Scientist: This site mixes greasy side chains with acidic and basic ones, so a binder has to cover the former without leaving buried charges unpaired. The target is an archaeal precorrin-2 C20-methyltransferase, and the binder is a nanobody, numbered sequentially along its chain.

Target: MKLYCVGCGPGDPELLTVRAVNLIRGAEVIFAPTAREGKPSIALSVVEQYVDKAAKAVSLVFPMVKDRESLKDYWRRNADEIASAVRSGKKVVYLTVGDPALYSTWIYIHRELKKSHPDVEVEIVPGVASMFAIANKAKISLAEGDETVAIVPACYDMERVKRTANACDTVIFLKDGRYFDNVISMLGEAGFPDDASIAIAQDVDSEGEILEMTTLADQRGRKGPTEKYFSIMVAKKKSARQQQQQ

Starting nanobody: QVQLVESGGGLVQAGGSLRLSCAASGRTSSINSMGWFRQAPGKERESVAAISRKINAEHYADSVKGRFTISRDNSKNTVYLQMNSLKPEDTAVYYCAALVVRKGYMPSPTYYWGQGTQVTVSS

Predicted structure:
């Protein structure tokens, strides 16, 4: 009995791996996450051209609530439903946007499967994380030589973020248009010089797309991007000039 | 770019049935999913049901499972909501919605909305 967890990449069907496409095409049951009952999964919409017309696609709710006991109930029920489909002998795929290893709902499903359904064998197929897709669209490198990179998913604890930023050469902020001004201020305190490189991406591939290459100094005092559909910022201590030097 | 027109609302007694229709026009080939939301007076708009245009995917709110059935006719760019065993709690304005997901390095969902159709369930 085998379950495939498949990373779907950032949202472009051409950025799926060959293995992901083959598994999706062969799937008899496809599970994908959604934030709210009654809503379709965005991940399913991205991959639908590869889904067999006879396959059943099921959206599983992962609510955005703070009650930990309620969350655990959803995780357990979702894992039970997946395991039931696997035990029926069907070819089952679980989808996650980006890569399953990074801030995905797969983490919770996998934990519950190990606990309650250890007989279900899993295979995890990687996908292109959105931060790598955005870096390449912006035509920037994230690190070279012995440079270190931090990935920061949330900025509600700004002192912790500052310590992290101080210790690293590149910081990737995955979300937080609400904290933009605080992050810009903090970066100066964390050893980022005025000419440090800042890349900002918001609403990529939309009418309101922002993809801007700039400096830390130019961003001071500016109103940051609004929190909409997934914002990303890459801050590098090296300036664009320093990156050009041979 | 997508226009949606609902029909089939009205007044019905508790325990009765209604069938809502929603016809899409414009750039209908870009539609990934269609579905229904509802909003009762003084309450937030909530999702009711959705169906994929291309794949075998249906989703229902817990409050309507077993009573409501969503279906589609792609040749007419139309979705239907069959509402059975109606309760006074089902009274609301029902909105058709279409989801278009722009593909790319970050998926960009856009919802298009109909004008709404009133459903009233009397005791």
């Amino acid at each position: 009995m085998k379950l495939y967890c498949v990373g779907c990449g950032p949202g472009d069907p051409e950025l799926l791996t060959v293995r992901a496409v083959n598994l999706i095409r062969g799937a008899e049951v496809i599970f994908a996450p959604t934030a709210r009952e009654g809503k379709p999964s965005i991940a399913l919409s991205v991959v639908e051209q590869y889904v067999d017309k006879a396959a059943k696609a099921v959206s599983l709710v992962f609510p955005m609530v703070k009650d930990r006991e309620s969350l655990k109930d959803y995780w357990r029920r979702n894992a039970d439903e997946i395991a039931s489909a696997v035990r029926s002998g069907k070819k089952v795929v679980y989808l996650t946007v980006g890569d399953p290893a990074l801030y995905s709902t797969w983490i919770y499903i996998h934990r519950e499967l190990k606990k309650s359904h250890p007989d279900v064998e899993v295979e995890i197929v990687p996908g292109v994380a959105s931060m790598f897709a955005i870096a390449n669209k912006a035509k920037i490198s994230l690190a070279e030589g012995d440079e270190t990179v931090a990935i920061v998913p949330a900025c509600y604890d700004m002192e912790r973020v500052k310590r992290t930023a101080n210790a690293c050469d590149t910081v990737i902020f995955l979300k937080d248009g609400r904290y933009f001004d605080n992050v810009i201020s903090m970066l100066g305190e964390a050893g980022f010089p005025d000419d440090a490189s800042i890349a900002i991406a918001q609403d990529v591939d939309s009418e309101g797309e922002i993809l801007e290459m700039t400096t830390l100094a130019d961003q001071r005092g500016r109103k940051g991007p609004t929190e909409k559909y997934f914002s990303i910022m890459v801050a590098k201590k090296k300036s664009a000039r320093q990156q050009q030097q041979q | 770019q997508v226009q949606l027109v609902e029909s089939g609302g009205g007044l019905v007694q508790a325990g009765g049935s209604l069938r809502l229709s929603c016809a899409a026009s414009g750039r209908t080939s870009s539609i990934n999913s269609m579905g229904w939301f509802r909003q009762a007076p003084g309450k937030e708009r909530e999702s009711v049901a959705a169906i994929s245009r291309k794949i075998n995917a249906e989703h229902y709110a817990d409050s309507v499972k077993g009573r409501f059935t969503i279906s589609r006719d792609n040749s007419k760019n139309t979705v239907y909501l069959q509402m059975n065993s109606l309760k006074p709690e089902d009274t609301a304005v029902y909105y058709c919605a279409a989801l278009v997901v722009r593909k790319g390095y970050m998926p960009s969902p856009t919802y298009y909305w109909g004008q709404g159709t009133q459903v009233t369930v009397s005791s």

Colleague: Nothing here is measured: every structure and every effect on binding is computed. Each step is compared with the incumbent, the best design so far.

Scientist: What happens with Asn32Ala in CDR1 and Lys103Tyr in CDR3?

Colleague: The pair comes out far behind in the prediction. Asn32 hydrogen-bonds to target Glu48, which alanine's side chain cannot do, and Lys103 lies against target Pro13. The variant has no reliable placement, and either mutation could be responsible.

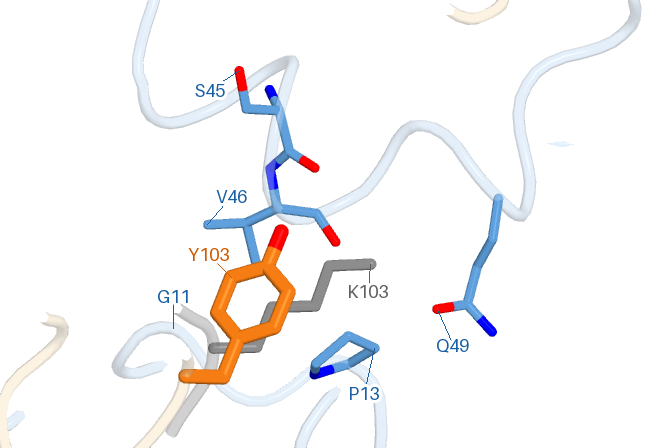
Lys103Tyr, laid onto the earlier pose near target Pro13 and Ser45, with the old side chain gray, the new one orange and target residues blue. In every panel, a dashed line is a polar contact in that particular model; the text counts only contacts that most of the models share.

Scientist: And Tyr105Phe, in CDR3?

Colleague: The calculation disfavors it. Tyr105 rests on target Leu15, Ala133 and Lys137, and its hydrogen bond to target Asp205 uses the backbone. Phenylalanine could seemingly do all that, so the contacts don't explain the loss, and its pose is uncertain.

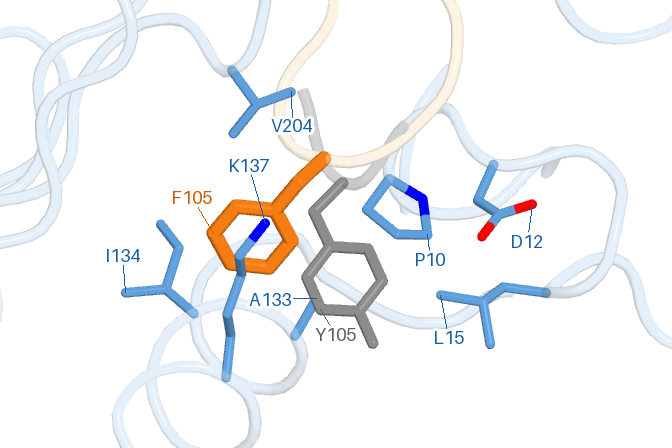
Tyr105Phe with target Leu15, Ala133 and Lys137.

Scientist: How about Met106Leu with Tyr111Gly, both in CDR3?

Colleague: They come out about level, so the incumbent stays. Met106 touches target Ile134 and Val204; leucine keeps Ile134 and reaches others, including Glu209 and Ile232. Glycine gives up Tyr111's contact with target Lys39. Gains and losses may cancel.

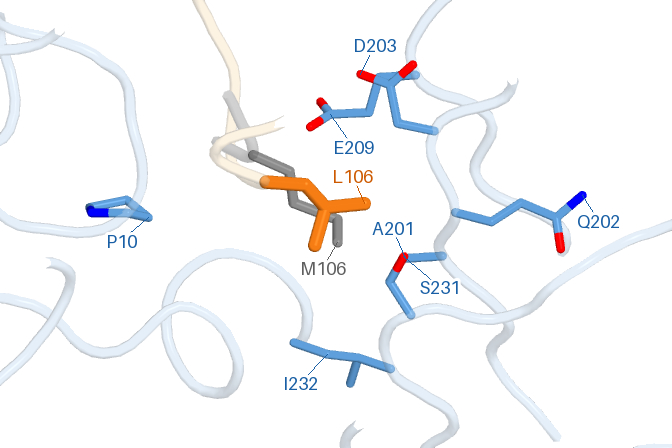
Met106Leu with target Ala201, Glu209 and Ile232.

Scientist: Suppose we take Ser33Thr in CDR1 with Tyr111Phe.

Colleague: That falls behind in the prediction. Ser33 sits against target Pro40, and Tyr111 against target Lys39. Adding a methyl and removing a hydroxyl look mild, but with no trustworthy pose, the cause is unclear.

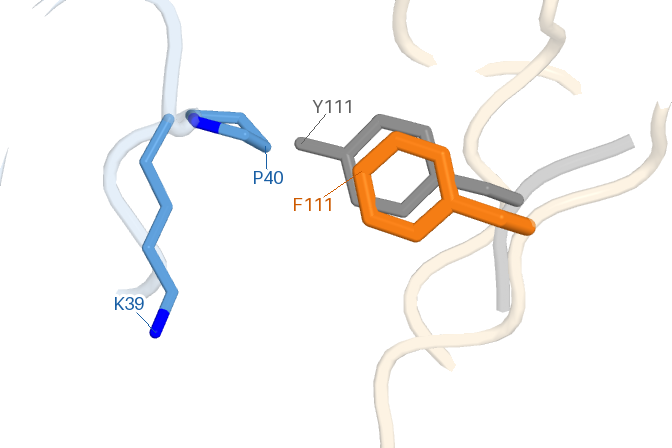
Tyr111Phe with target Lys39 and Pro40.

Scientist: What about Asn56Phe in CDR2 with Tyr111His?

Colleague: They are strongly disfavored by the calculation. Asn56 pairs backbone to backbone with the target's Ala57, in a strand. A bulky ring might disturb that pairing, but the Lys39 contact at binder position 111 is also at stake, and no dependable pose emerges.

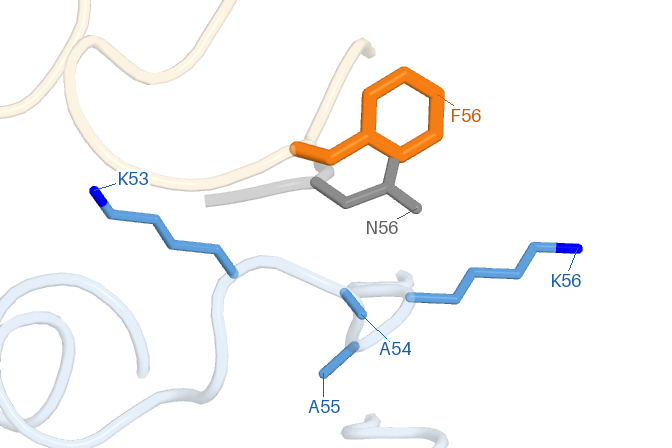
Asn56Phe with target Lys53, Ala54, Ala55 and Lys56.

Scientist: Next is Leu99Phe, in CDR3.

Colleague: It comes out ahead in the prediction and becomes the incumbent. Both side chains lie on target Pro40, but an aromatic face probably suits the proline ring better. Elsewhere, binder His59 gains a hydrogen bond to target Glu37, while binder Ser47 and Asp62 lose theirs.

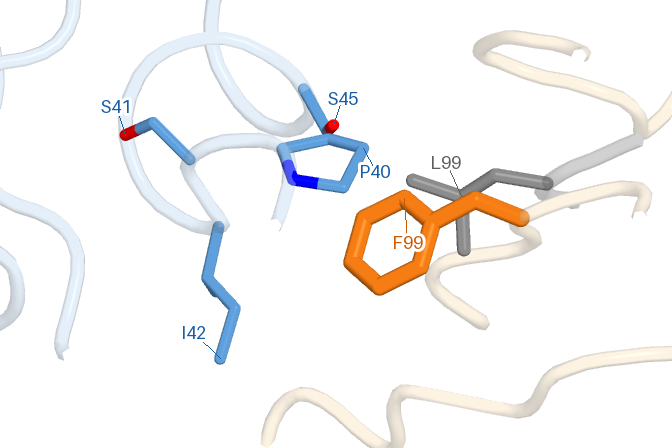
Leu99Phe with target Pro40, Ile42 and Ser45.

Scientist: With Phe99 in place, what do Val101Asn and Arg102His do in CDR3?

Colleague: The calculation finds little difference, and neither is kept. Val101's packing on target Ile42 and Ser45 gives way to a hydrogen bond with Ser45, perhaps a fair exchange. At binder position 102, the contact shifts from target Ser206 to Gly208.

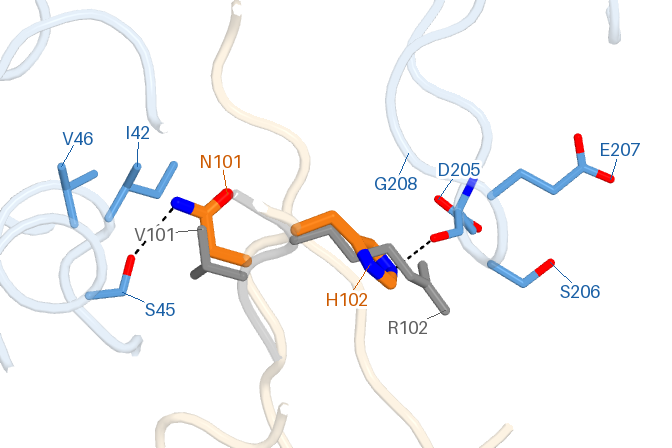
Val101Asn and Arg102His with target Ile42, Ser45, Ser206 and Gly208.

Scientist: And Pro107Ile, in the same loop?

Colleague: That one is disfavored by the calculation. Isoleucine keeps proline's contacts with target Pro10, Gly11, Ile42 and Val97 and adds Val46, yet binder His59 loses its hold on target Glu37. Proline restricts the backbone, so its value may lie in shaping the loop.

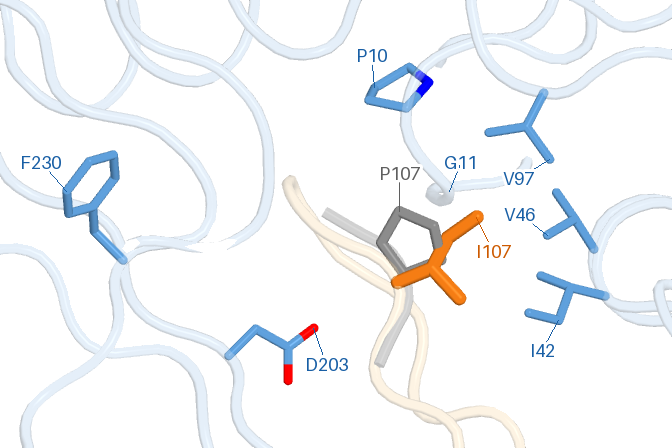
Pro107Ile with target Pro10, Ile42, Val46 and Val97.

Scientist: What if Asn56Phe is combined with Pro107Gln?

Colleague: The prediction puts that far behind, without a credible pose. Glutamine would bring a polar amide to proline's largely nonpolar patch, while phenylalanine again alters the position paired with the target's Ala57. Their effects can't be separated.

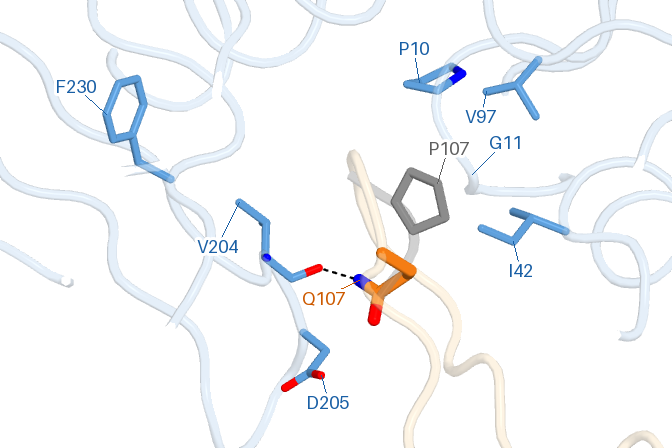
Pro107Gln with target Pro10, Ile42 and Val97.

Scientist: How do Tyr105Arg and Ser108Gly fare, both in CDR3?

Colleague: The calculation disfavors them heavily. Arginine keeps none of Tyr105's contacts, possibly because a positive charge is unwelcome beside target Leu15 and Lys137. Glycine loses Ser108's hydrogen bond to target Asp203 and only grazes target Pro10. Both losses could contribute.

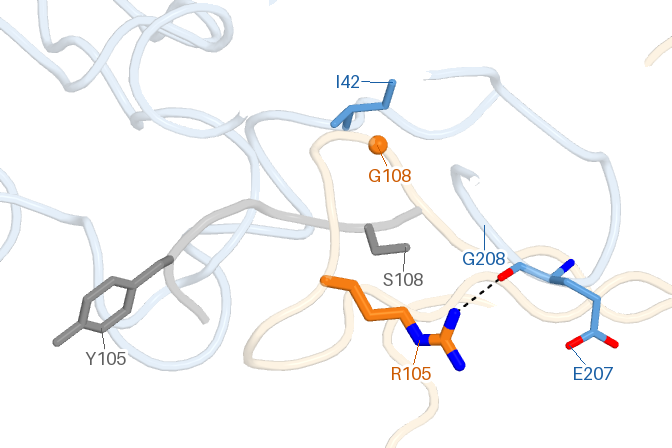
Tyr105Arg and Ser108Gly, with the old binder laid onto the new pose, near target Ile42, Glu207 and Gly208.

Scientist: Take Phe99Trp with Pro107Glu.

Colleague: This step lands far behind in the prediction. Tryptophan might crowd target Pro40, and glutamate would put a charge against target Ile42 and Val97. Both are guesses, since the complex cannot be modelled with confidence.

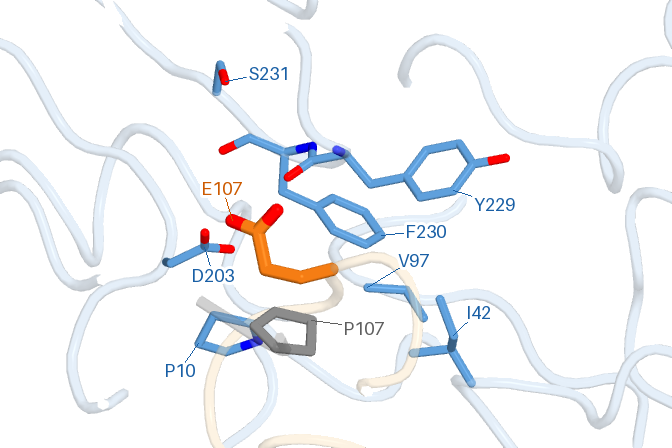
Pro107Glu, laid onto the earlier pose, with target Ile42, Val97 and Asp203.

Scientist: What about Tyr105Met?

Colleague: It is roughly even in the prediction, and tyrosine stays. Methionine preserves the packing on target Leu15, Ala133 and Lys137 and the backbone bond to target Asp205. Neither ring nor hydroxyl seems essential, which leaves the phenylalanine result unexplained.

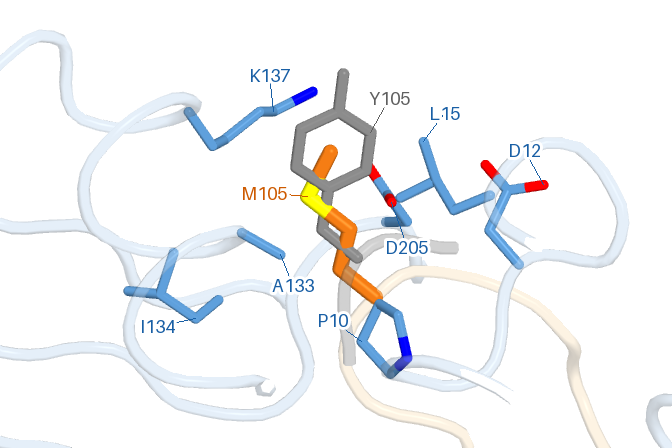
Tyr105Met with target Leu15, Ala133, Lys137 and Asp205.

Scientist: Then Met106Ala with Tyr111Glu?

Colleague: The calculation favors the pair, and both carry forward. Alanine gives up methionine's packing on target Ile134 and Ala201 through Val204, and makes a backbone hydrogen bond to target Glu209. Tyr111 only brushes target Lys39 in the incumbent, whereas glutamate forms a salt bridge with it. That charge pairing is a plausible reason, though neither mutation is tested alone.

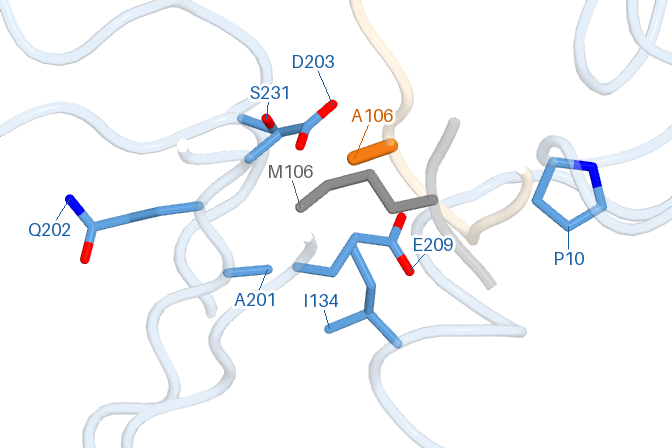
Met106Ala with target Ile134, Asp203 and Glu209.

Scientist: On that design, what do Asn32Thr and, in CDR2, Ser52Tyr do?

Colleague: Together they come out ahead in the prediction, giving a new incumbent. Threonine loses Asn32's hydrogen bond to target Glu48 and makes little contact. Ser52 hardly reaches the target, but tyrosine lies on target Pro40 and Leu44 and hydrogen-bonds to target Ser59 and the Ser41 backbone. A ring with a polar tip suits such a mixed surface, though this step can't assign the credit.

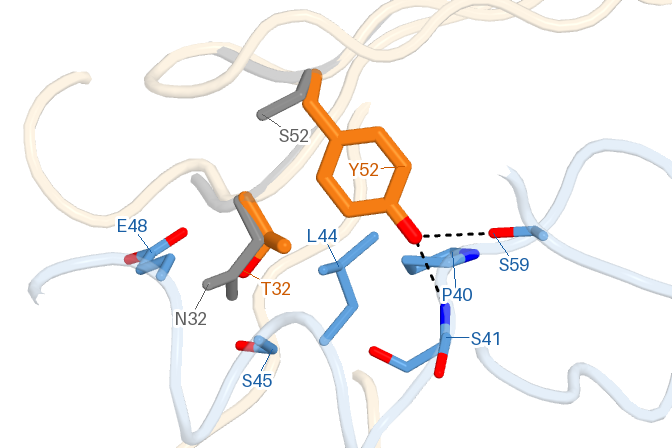
Ser52Tyr and Asn32Thr with target Pro40, Leu44, Glu48 and Ser59.

Scientist: How does Val101Gln compare?

Colleague: It comes out behind in the prediction. Glutamine keeps target Ile42 and Ser45 but loses Pro40, which valine now touches. Binder Lys103 and Gly104 also lose backbone hydrogen bonds to the target. The shorter asparagine is tolerated in an earlier pair, so length may matter more than polarity.

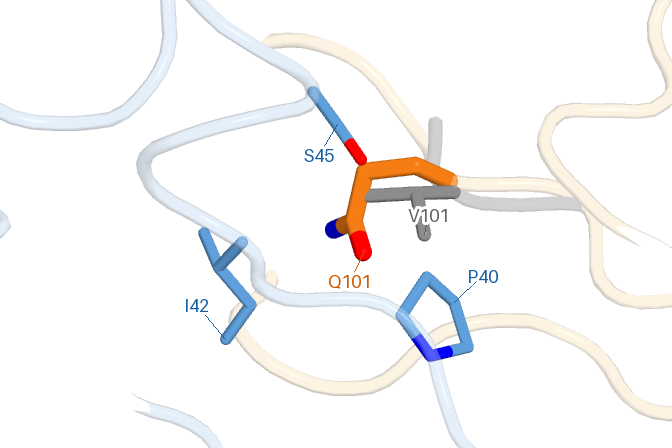
Val101Gln with target Pro40, Ile42 and Ser45.

Scientist: And Ile55Asp in CDR2 with Gly104Arg in CDR3?

Colleague: They are disfavored by a wide margin, and the calculation settles on no convincing pose. Ile55 covers target Leu44, Glu48 and Val51, where aspartate would meet nonpolar groups and a like charge. Gly104 bonds backbone to backbone with target Gly11, perhaps leaving no room for arginine. Either could be enough.

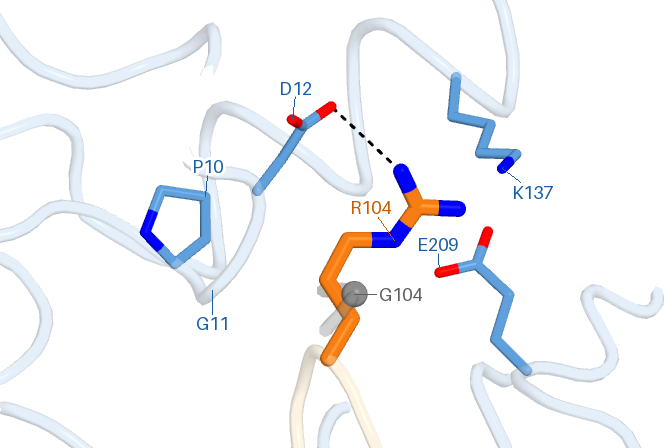
Gly104Arg with target Pro10, Gly11 and Asp12.

Scientist: What does Arg102Gly do?

Colleague: The prediction is essentially unchanged, and arginine stays. In the incumbent it forms a salt bridge with target Asp203, bonds to the target's Asp205 backbone and touches Gly208; glycine merely skims Asp205. Those interactions apparently add little, perhaps because water competes for them.

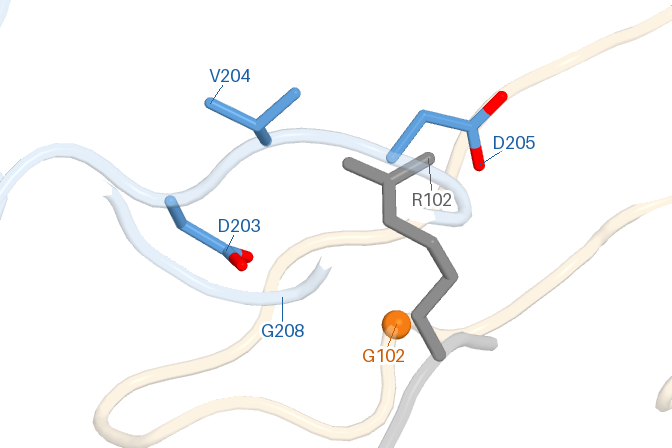
Arg102Gly with target Asp203, Asp205 and Gly208.

Scientist: Which design is best overall?

Colleague: The one carrying Asn32Thr, Ser52Tyr, Leu99Phe, Met106Ala and Tyr111Glu. It comes out far ahead of the start in the prediction, with a confidently modelled interface.

Final nanobody: QVQLVESGGGLVQAGGSLRLSCAASGRTSSITSMGWFRQAPGKERESVAAIYRKINAEHYADSVKGRFTISRDNSKNTVYLQMNSLKPEDTAVYYCAAFVVRKGYAPSPTEYWGQGTQVTVSS

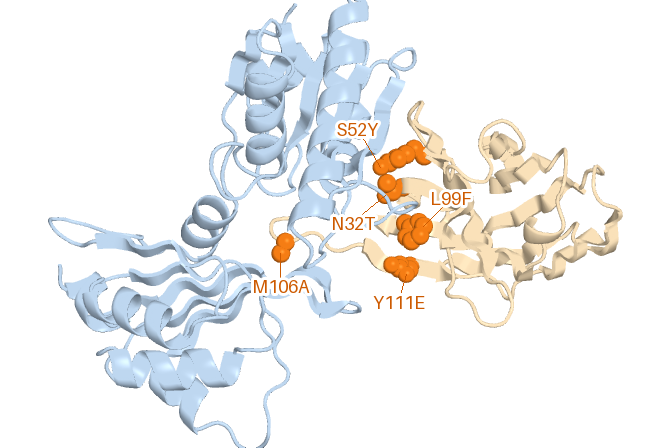
The final complex, with the target pale blue, the binder pale orange and side chains that differ from the start as orange spheres.

Scientist: So what does this target want from a binder?

Colleague: The predictions favor aromatic cover for target Pro40: phenylalanine at binder position 99, supported by a single mutation, and tyrosine at 52, favored alongside Thr32. They also favor glutamate at 111, facing target Lys39, together with alanine at 106.

In CDR3, they favor keeping a compact residue at 101 and proline at 107, both against target Ile42. Binder position 105, beside target Ala133 and Lys137, accepts tyrosine or methionine, while 102 seems permissive. The best model also keeps binder Ile55 on target Leu44 and Val51, and backbone bonds from binder Asn56 and Gly104 to the target's Ala57 and Gly11.

The calculation argues against phenylalanine at binder position 105, isoleucine at 107 and glutamine at 101. More tentatively, since the evidence comes from paired mutations, it suggests avoiding charges at the nonpolar contacts of 55, 105 and 107, and bulky side chains at 56 and 104, where the two backbones meet.